# Shaping a nanobody for a DUF2007 domain

How can one binder suit both greasy and charged chemistry? The site on this DUF2007 domain-containing protein from Bacteroidota sets a strand beside a helix, mixing hydrocarbon side chains, charged groups and exposed backbone.

Target sequence: MDSNYVKIYTGNTIVVQLMKQRLEDVGINPVIKDETESGRLAGFGTSLPGQPEVYVHESELGKAVQIVETVRNEMEA

Starting nanobody (VHH): EVQLVESGGGLVQPGGSLRLSCTTSTSILNFQLLGWYRQAPGKQRELVASITRGGVTDYADSMKGRFTISRDNARNTVFLEMNNLTTEDTAVYYCNAFNYEPGLGTQTYWGQGTQVTVSS

Predicted starting complex, target first:
């Protein structure tokens, strides 16, 4: 992910899916990079355990940061 | 030990203006995002304004062009200029810094907050 997208989180699939949902609920459209999902669909790549990455456009970063912090506190506590 | 110190809060009449400052203990170029958030009693903390290292700004819709965020890299300071204040702007305002660093992950830092009170 380049130029205008910023990685804000990586973690297990369950937390990332919750984070994606929470971001979408406020109108943010995150990009999820998940090598396991990509390899599954294309039939190649490694069978990596879920460590998907969450990216958001830099213009949405301020709203996204608070959501990331809240989800992390809820799920990693 | 990143420290953020807010200043510039206080009591102001409706229609008035304030300028908040947030000074950091390290270079603000170290952060991908700097921002102002606020929390009124009984409400959740909400984004007011943010600015990226590259100068991209974002504002909450409710600010309606009344607030301006800016940064002074040489002084390690981020500012929030607030105009046409109303009683609904009464809150504690917090400075925030964000970075994602490979190996360390998500890093967020908050100041202690500065009170803004808009009252007759």
């Amino acid at each position: 992910m380049d130029s205008n997208y910023v990685k804000i989180y990586t973690g297990n699939t369950i937390v990332v899916q919750l984070m994606k949902q929470r971001l979408e609920d406020v109108g943010i459209n995150p990009v999820i990079k998940d090598e396991t999902e990509s390899g599954r669909l294309a039939g190649f790549g490694t069978s990596l355990p879920g460590q998907p990455e969450v990216y958001v456009h830099e213009s949405e970063l301020g709203k996204a940061v608070q959501i990331v912090e809240t989800v992390r506190n809820e799920m990693e506590a | 030990e990143v420290q953020l110190v807010e200043s510039g809060g206080g009591l102001v009449q409706p229609g008035g203006s304030l300028r908040l400052s947030c000074t950091t203990s390290t270079s603000i170029l170290n952060f991908q995002l700097l921002g102002w958030y606020r929390q009124a009693p009984g409400k959740q903390r909400e984004l007011v304004a943010s600015i990226t290292r590259g100068g991209v700004t974002d504002y909450a819709d409710s600010m309606k062009g009344r607030f301006t965020i800016s940064r002074d890299n040489a002084r390690n300071t981020v500012f929030l200029e607030m105009n046409n204040l109303t009683t609904e702007d009464t809150a504690v305002y917090y400075c925030n810094a964000f970075n994602y660093e490979p190996g360390l992950g998500t890093q967020t830092y908050w100041g202690q907050g500065t009170q803004v009170t808009v009252s007759s």

All structures and outcomes here are computed predictions; none comes from an experiment. Residues are numbered sequentially along each chain, not by an antibody scheme. Each candidate is made from, and compared with, the best design so far, and only improvements carry forward.

## 1. Y100H and T106E

In the binder's CDR3, Tyr100 lies against target Lys7, Ile8 and Tyr9, while Thr106 hydrogen-bonds to the target's Ile8 backbone and touches its Arg72. What do histidine and glutamate do here?

Predicted affinity falls. The candidate cannot be placed reliably, so contacts cannot show which substitution is responsible.

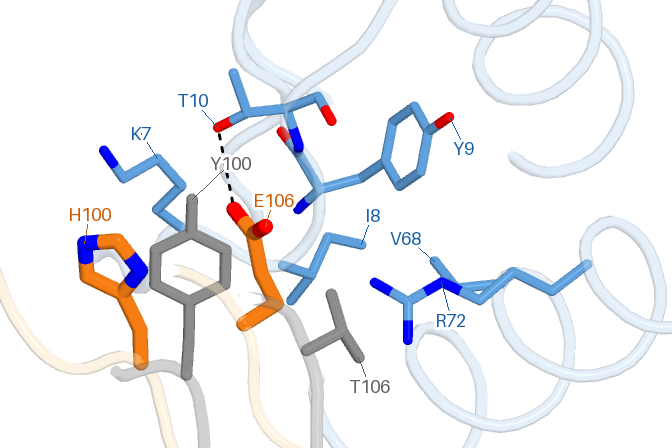
Y100H and T106E (old side chains gray, new orange) with target Lys7, Ile8, Tyr9 and Arg72 (blue). These views use one predicted model apiece and draw its polar contacts as dashes; a bond that most other predictions lack is treated as absent in the text.

## 2. L33R

Leu33 in CDR1 touches Leu61 on the target helix. How does arginine fare?

The candidate is predicted to bind more weakly. No dependable binding geometry emerges, perhaps because a charge suits this hydrocarbon contact poorly.

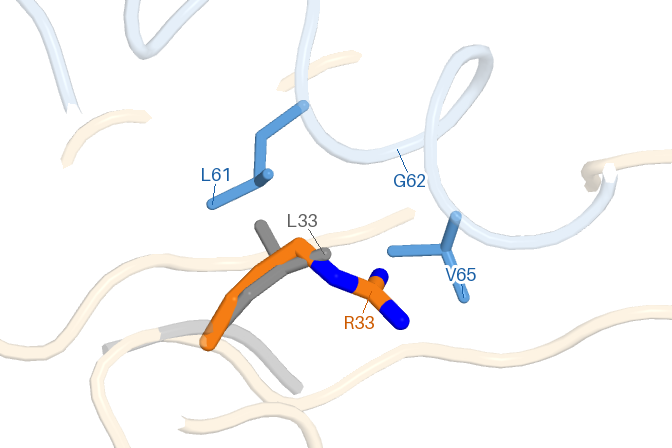
L33R with target Leu61, Gly62 and Val65.

## 3. T106P

Binder Thr106 bonds to the target's Ile8 backbone and meets its Arg72. What follows from proline?

Predicted affinity is essentially unchanged, so threonine stays. Proline keeps the Arg72 contact but loses the bond, and target Glu69 switches its hydrogen bond from binder Trp110 to Thr108. Gains and losses may cancel.

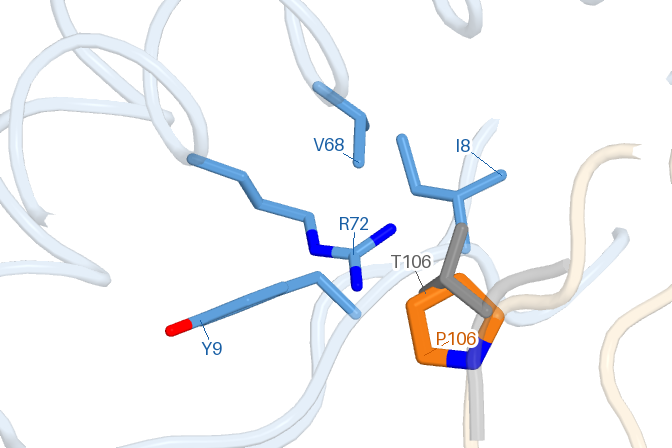
T106P with target Ile8, Tyr9, Val68 and Arg72.

## 4. Y100F and T106V

Binder Tyr100 covers target Lys7 through Tyr9, and binder Thr106 engages target Ile8 and Arg72. What if both lose their hydroxyls?

The modelled interface improves, and both substitutions are kept. Phe100 additionally reaches target Thr10, while Val106 gives up the Ile8 bond and rests against target Tyr9 and Arg72. Binder Gln32 gains a bond to the target's Lys7 backbone. Nonpolar packing along the strand may help, though neither substitution can be credited alone.

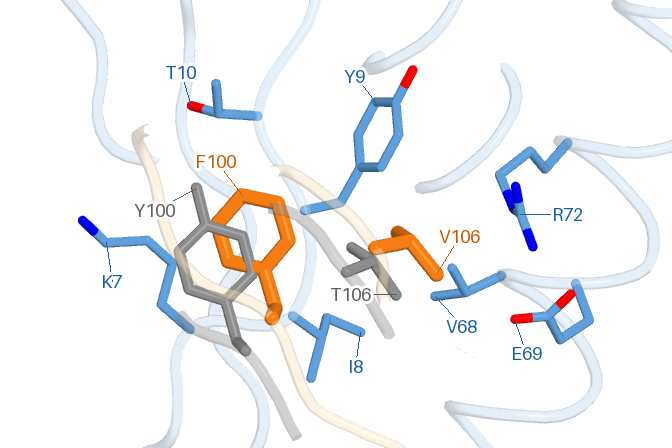
Y100F and T106V with target Lys7 through Thr10 and Arg72.

## 5. G103D

Gly103 in CDR3 makes no lasting contact with the target. Does aspartate make a difference?

Predicted binding stays about the same, and glycine remains. Aspartate finds no steady partner either, probably because it faces solvent.

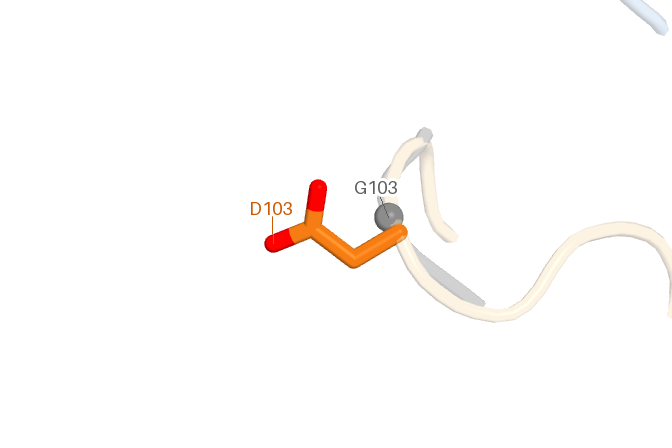
G103D, with no target residue near enough to draw.

## 6. L33P

Binder Leu33 now touches target Leu61, Gly62 and Val65. What does proline do?

It is predicted to impair binding. Pro33 keeps Leu61 and Val65 but loses Gly62. Hydrogen bonds form elsewhere, while those from binder Gln32 and Thr52 to target Lys7 and Glu58 disappear. The short, rigid ring may fill the space poorly or distort CDR1.

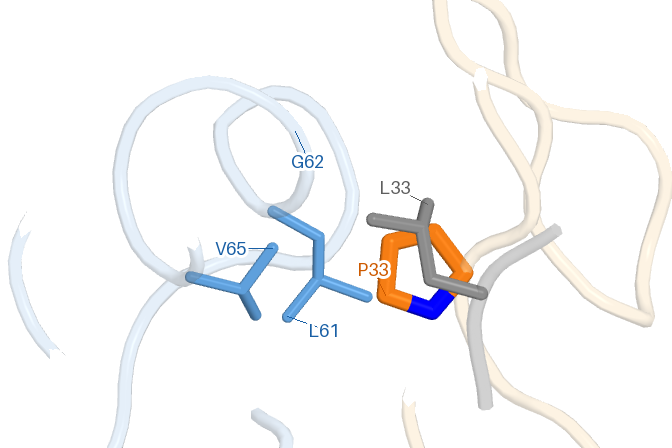
L33P with target Leu61, Gly62 and Val65.

## 7. Q32K

Gln32 in CDR1 touches the target's Val6 and bonds to its Lys7 backbone. How does lysine compare?

Predicted affinity rises, and Q32K carries forward. Lysine keeps both contacts. Framework Tyr37 and Arg45 regain hydrogen bonds to target Gly62 and Gln66, although binder Leu33 loses some packing. The positive charge may complement this acidic target, but lysine shows no salt bridge.

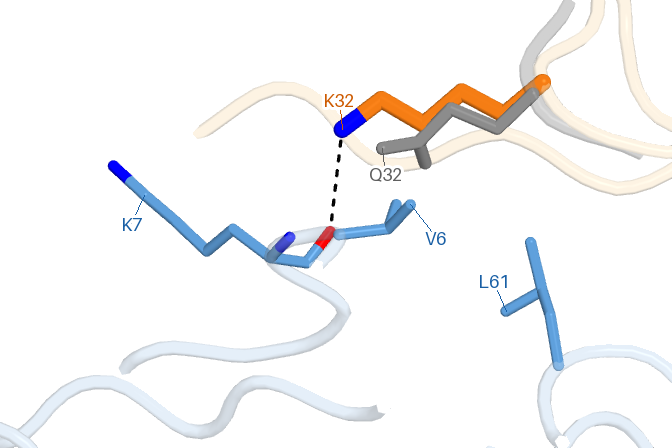
Q32K with target Val6, Lys7 and Leu61.

## 8. F100L

Binder Phe100 spans the target strand from Lys7 to Thr10. What happens with leucine?

The modelled interface deteriorates sharply. Leu100 misses Thr10, binder Lys32 leaves the strand, and binder Asp58 loses its salt bridge to target Lys63. A broad, flat ring probably covers the strand better than a branched chain.

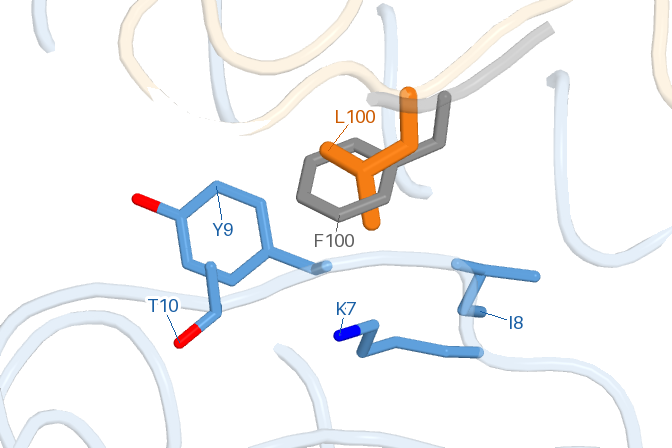
F100L with target Lys7, Ile8, Tyr9 and Thr10.

## 9. V106P

Binder Val106 contacts target Tyr9, Val68 and Arg72, and its backbone bonds to that arginine. How does proline fare in this setting?

The candidate is predicted to bind far more weakly. Pro106 only grazes the target, and binder Lys32, Tyr37 and Arg45 lose hydrogen bonds. Proline roughly matches threonine in the starting design, but apparently cannot reproduce valine's fit here.

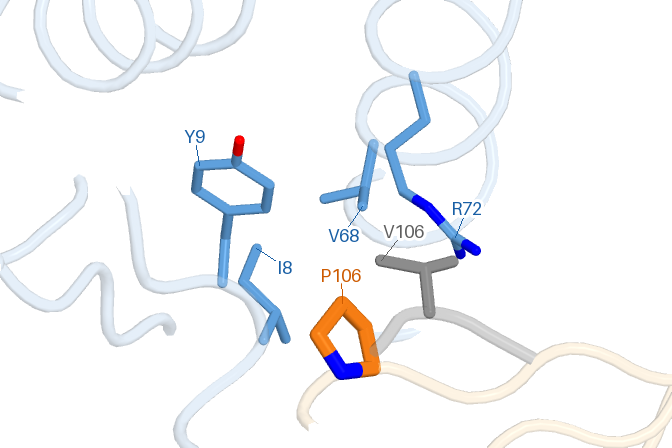
V106P with target Ile8, Tyr9, Val68 and Arg72.

## 10. F100V and V106W

Binder Phe100 covers target Lys7 through Thr10, and binder Val106 meets target Tyr9, Val68 and Arg72. What if the first shrinks and the second grows?

Predicted affinity falls steeply, and no reliable complex emerges. Lost strand coverage, crowding by tryptophan, or both could be responsible.

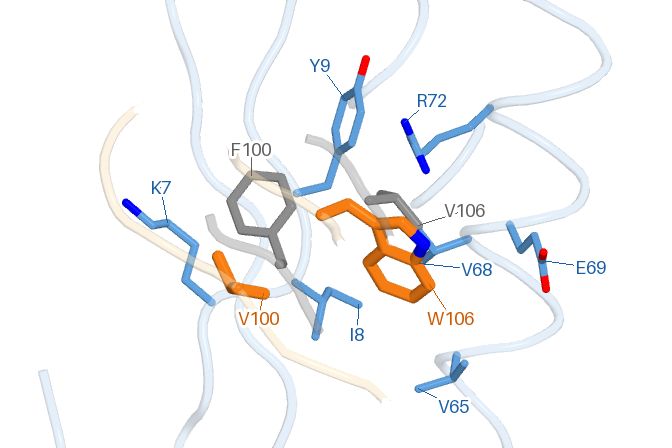
F100V and V106W with target Lys7, Ile8, Tyr9, Val68 and Arg72.

## 11. T108S

Thr108 in CDR3 touches and hydrogen-bonds to target Glu69. What does removing its methyl group do?

The candidate is predicted to bind more tightly and becomes the best design so far. Serine keeps the hydroxyl and the same interactions, so the contacts do not explain the gain.

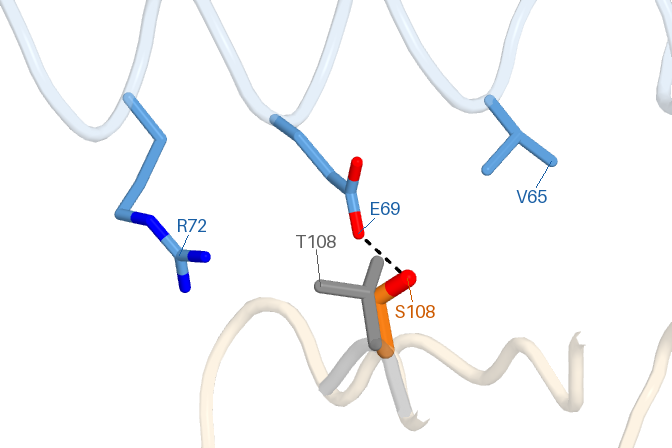
T108S with target Val65, Glu69 and Arg72.

## 12. N96V

Asn96 in CDR3 only brushes target Val65 and Glu69. What comes of a nonpolar valine?

It is predicted to impair binding severely. Val96 makes no stable contact and the nanobody shifts, gaining some helix packing while its Lys32 and Tyr37 lose their bonds to the target backbone. Asparagine may help seat the binder indirectly.

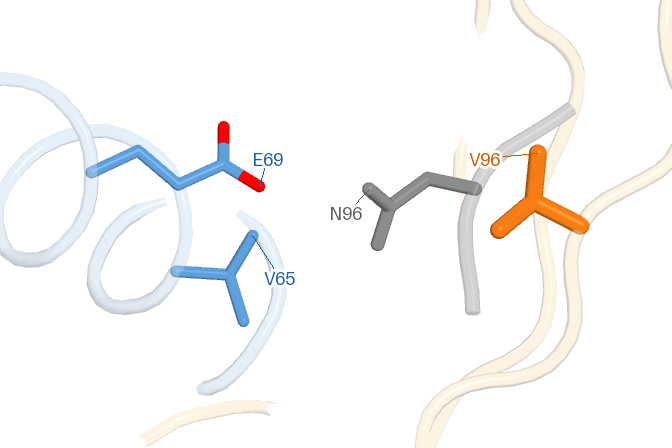
N96V with target Val65 and Glu69.

## 13. F100V

Binder Phe100 lies along target Lys7 through Thr10. What does valine do on its own?

Predicted affinity drops greatly. Val100 retains only target Ile8, and binder Lys32 loses its bond to the strand. Valine seems too small for this surface, which could suffice to explain candidate 10.

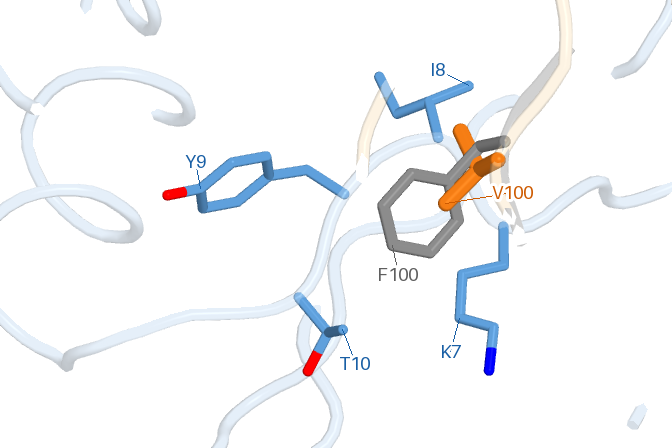
F100V with target Lys7, Ile8, Tyr9 and Thr10.

## 14. L33Y

Binder Leu33 sits against target Leu61 and Gly62. How does an aromatic ring compare?

Much weaker binding is predicted, with no trustworthy placement. Taken with arginine and proline, tyrosine suggests a snug space suited to leucine's shape and nonpolar character.

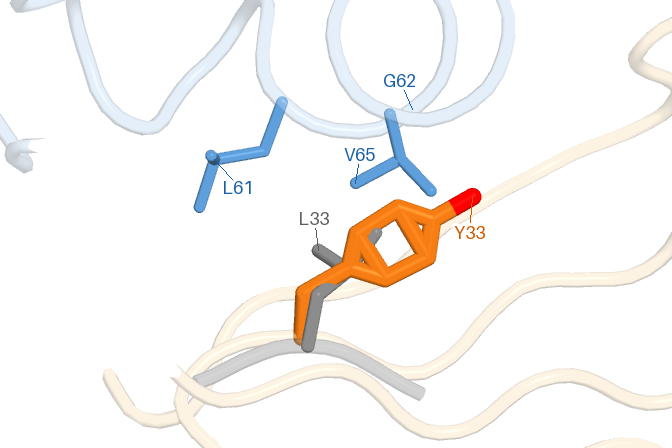
L33Y with target Leu61, Gly62 and Val65.

## 15. V56N and N96L

Val56 in CDR2 touches target Glu58, while binder Asn96 skims target Val65 and Glu69. What if the first turns polar and the second nonpolar?

The modelled interface deteriorates markedly. Asn56 scarcely reaches Glu58 and, although Leu96 settles against Val65, binder Lys32 and Arg45 lose hydrogen bonds. Removing Asn96 may again unsettle the binder, but the two effects cannot be separated.

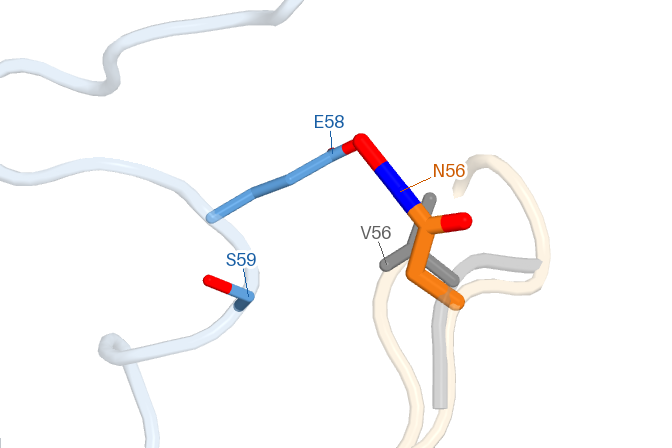
V56N with target Glu58 and Ser59.

## 16. V56P and F98I

Binder Val56 meets target Glu58, and Phe98 in CDR3 nestles among target Ile8, Leu61, Val65 and Val68. What do proline and isoleucine bring?

Predicted affinity falls a long way, leaving no convincing arrangement to inspect. Isoleucine may fail to bridge strand and helix, or proline may bend CDR2; neither is tested alone.

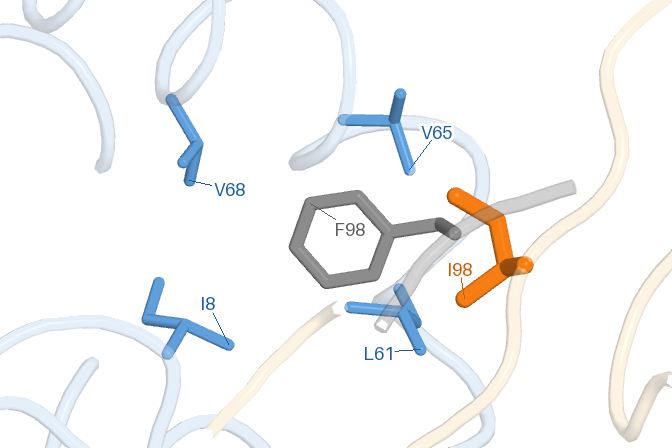
F98I with target Ile8, Leu61, Val65 and Val68.

## The resulting design

Candidate 11, carrying Q32K, Y100F, T106V and T108S, is the best overall. Its interface is modelled with confidence, and it is predicted to bind far more tightly than the starting nanobody.

Final sequence: EVQLVESGGGLVQPGGSLRLSCTTSTSILNFKLLGWYRQAPGKQRELVASITRGGVTDYADSMKGRFTISRDNARNTVFLEMNNLTTEDTAVYYCNAFNFEPGLGVQSYWGQGTQVTVSS

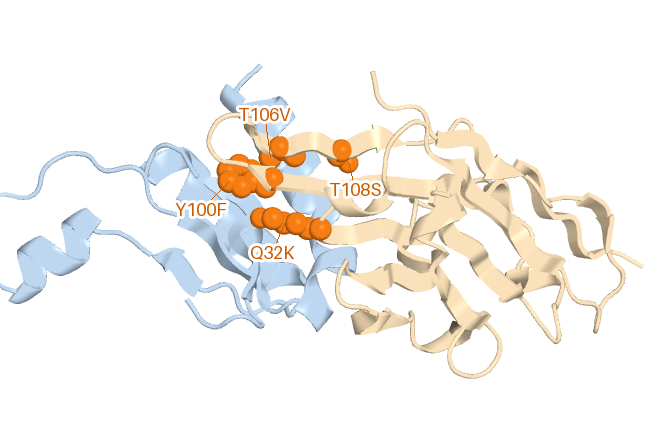
The final complex, with the target pale blue, the binder pale orange and the substituted side chains as orange spheres.

## What this target wants

The predictions favor a nonpolar core on the binder: Phe100 along the target strand, Phe98 between strand and helix, Leu33 against target Leu61, and Val106 beside target Tyr9, Val68 and Arg72.

Around that core they favor polar partners. Binder Lys32 bonds to the strand backbone, and the small hydroxyl side chain of binder Ser108 meets target Glu69. Binder Tyr37, Arg45 and Asp58, none of them varied, engage target Gly62, Gln66 and Lys63, respectively.

In the binder, the predictions argue against smaller aliphatic residues at 100, against arginine, proline or tyrosine at 33, and against proline in place of Val106. They also favor keeping Asn96 over a nonpolar replacement, however slight its direct contact appears.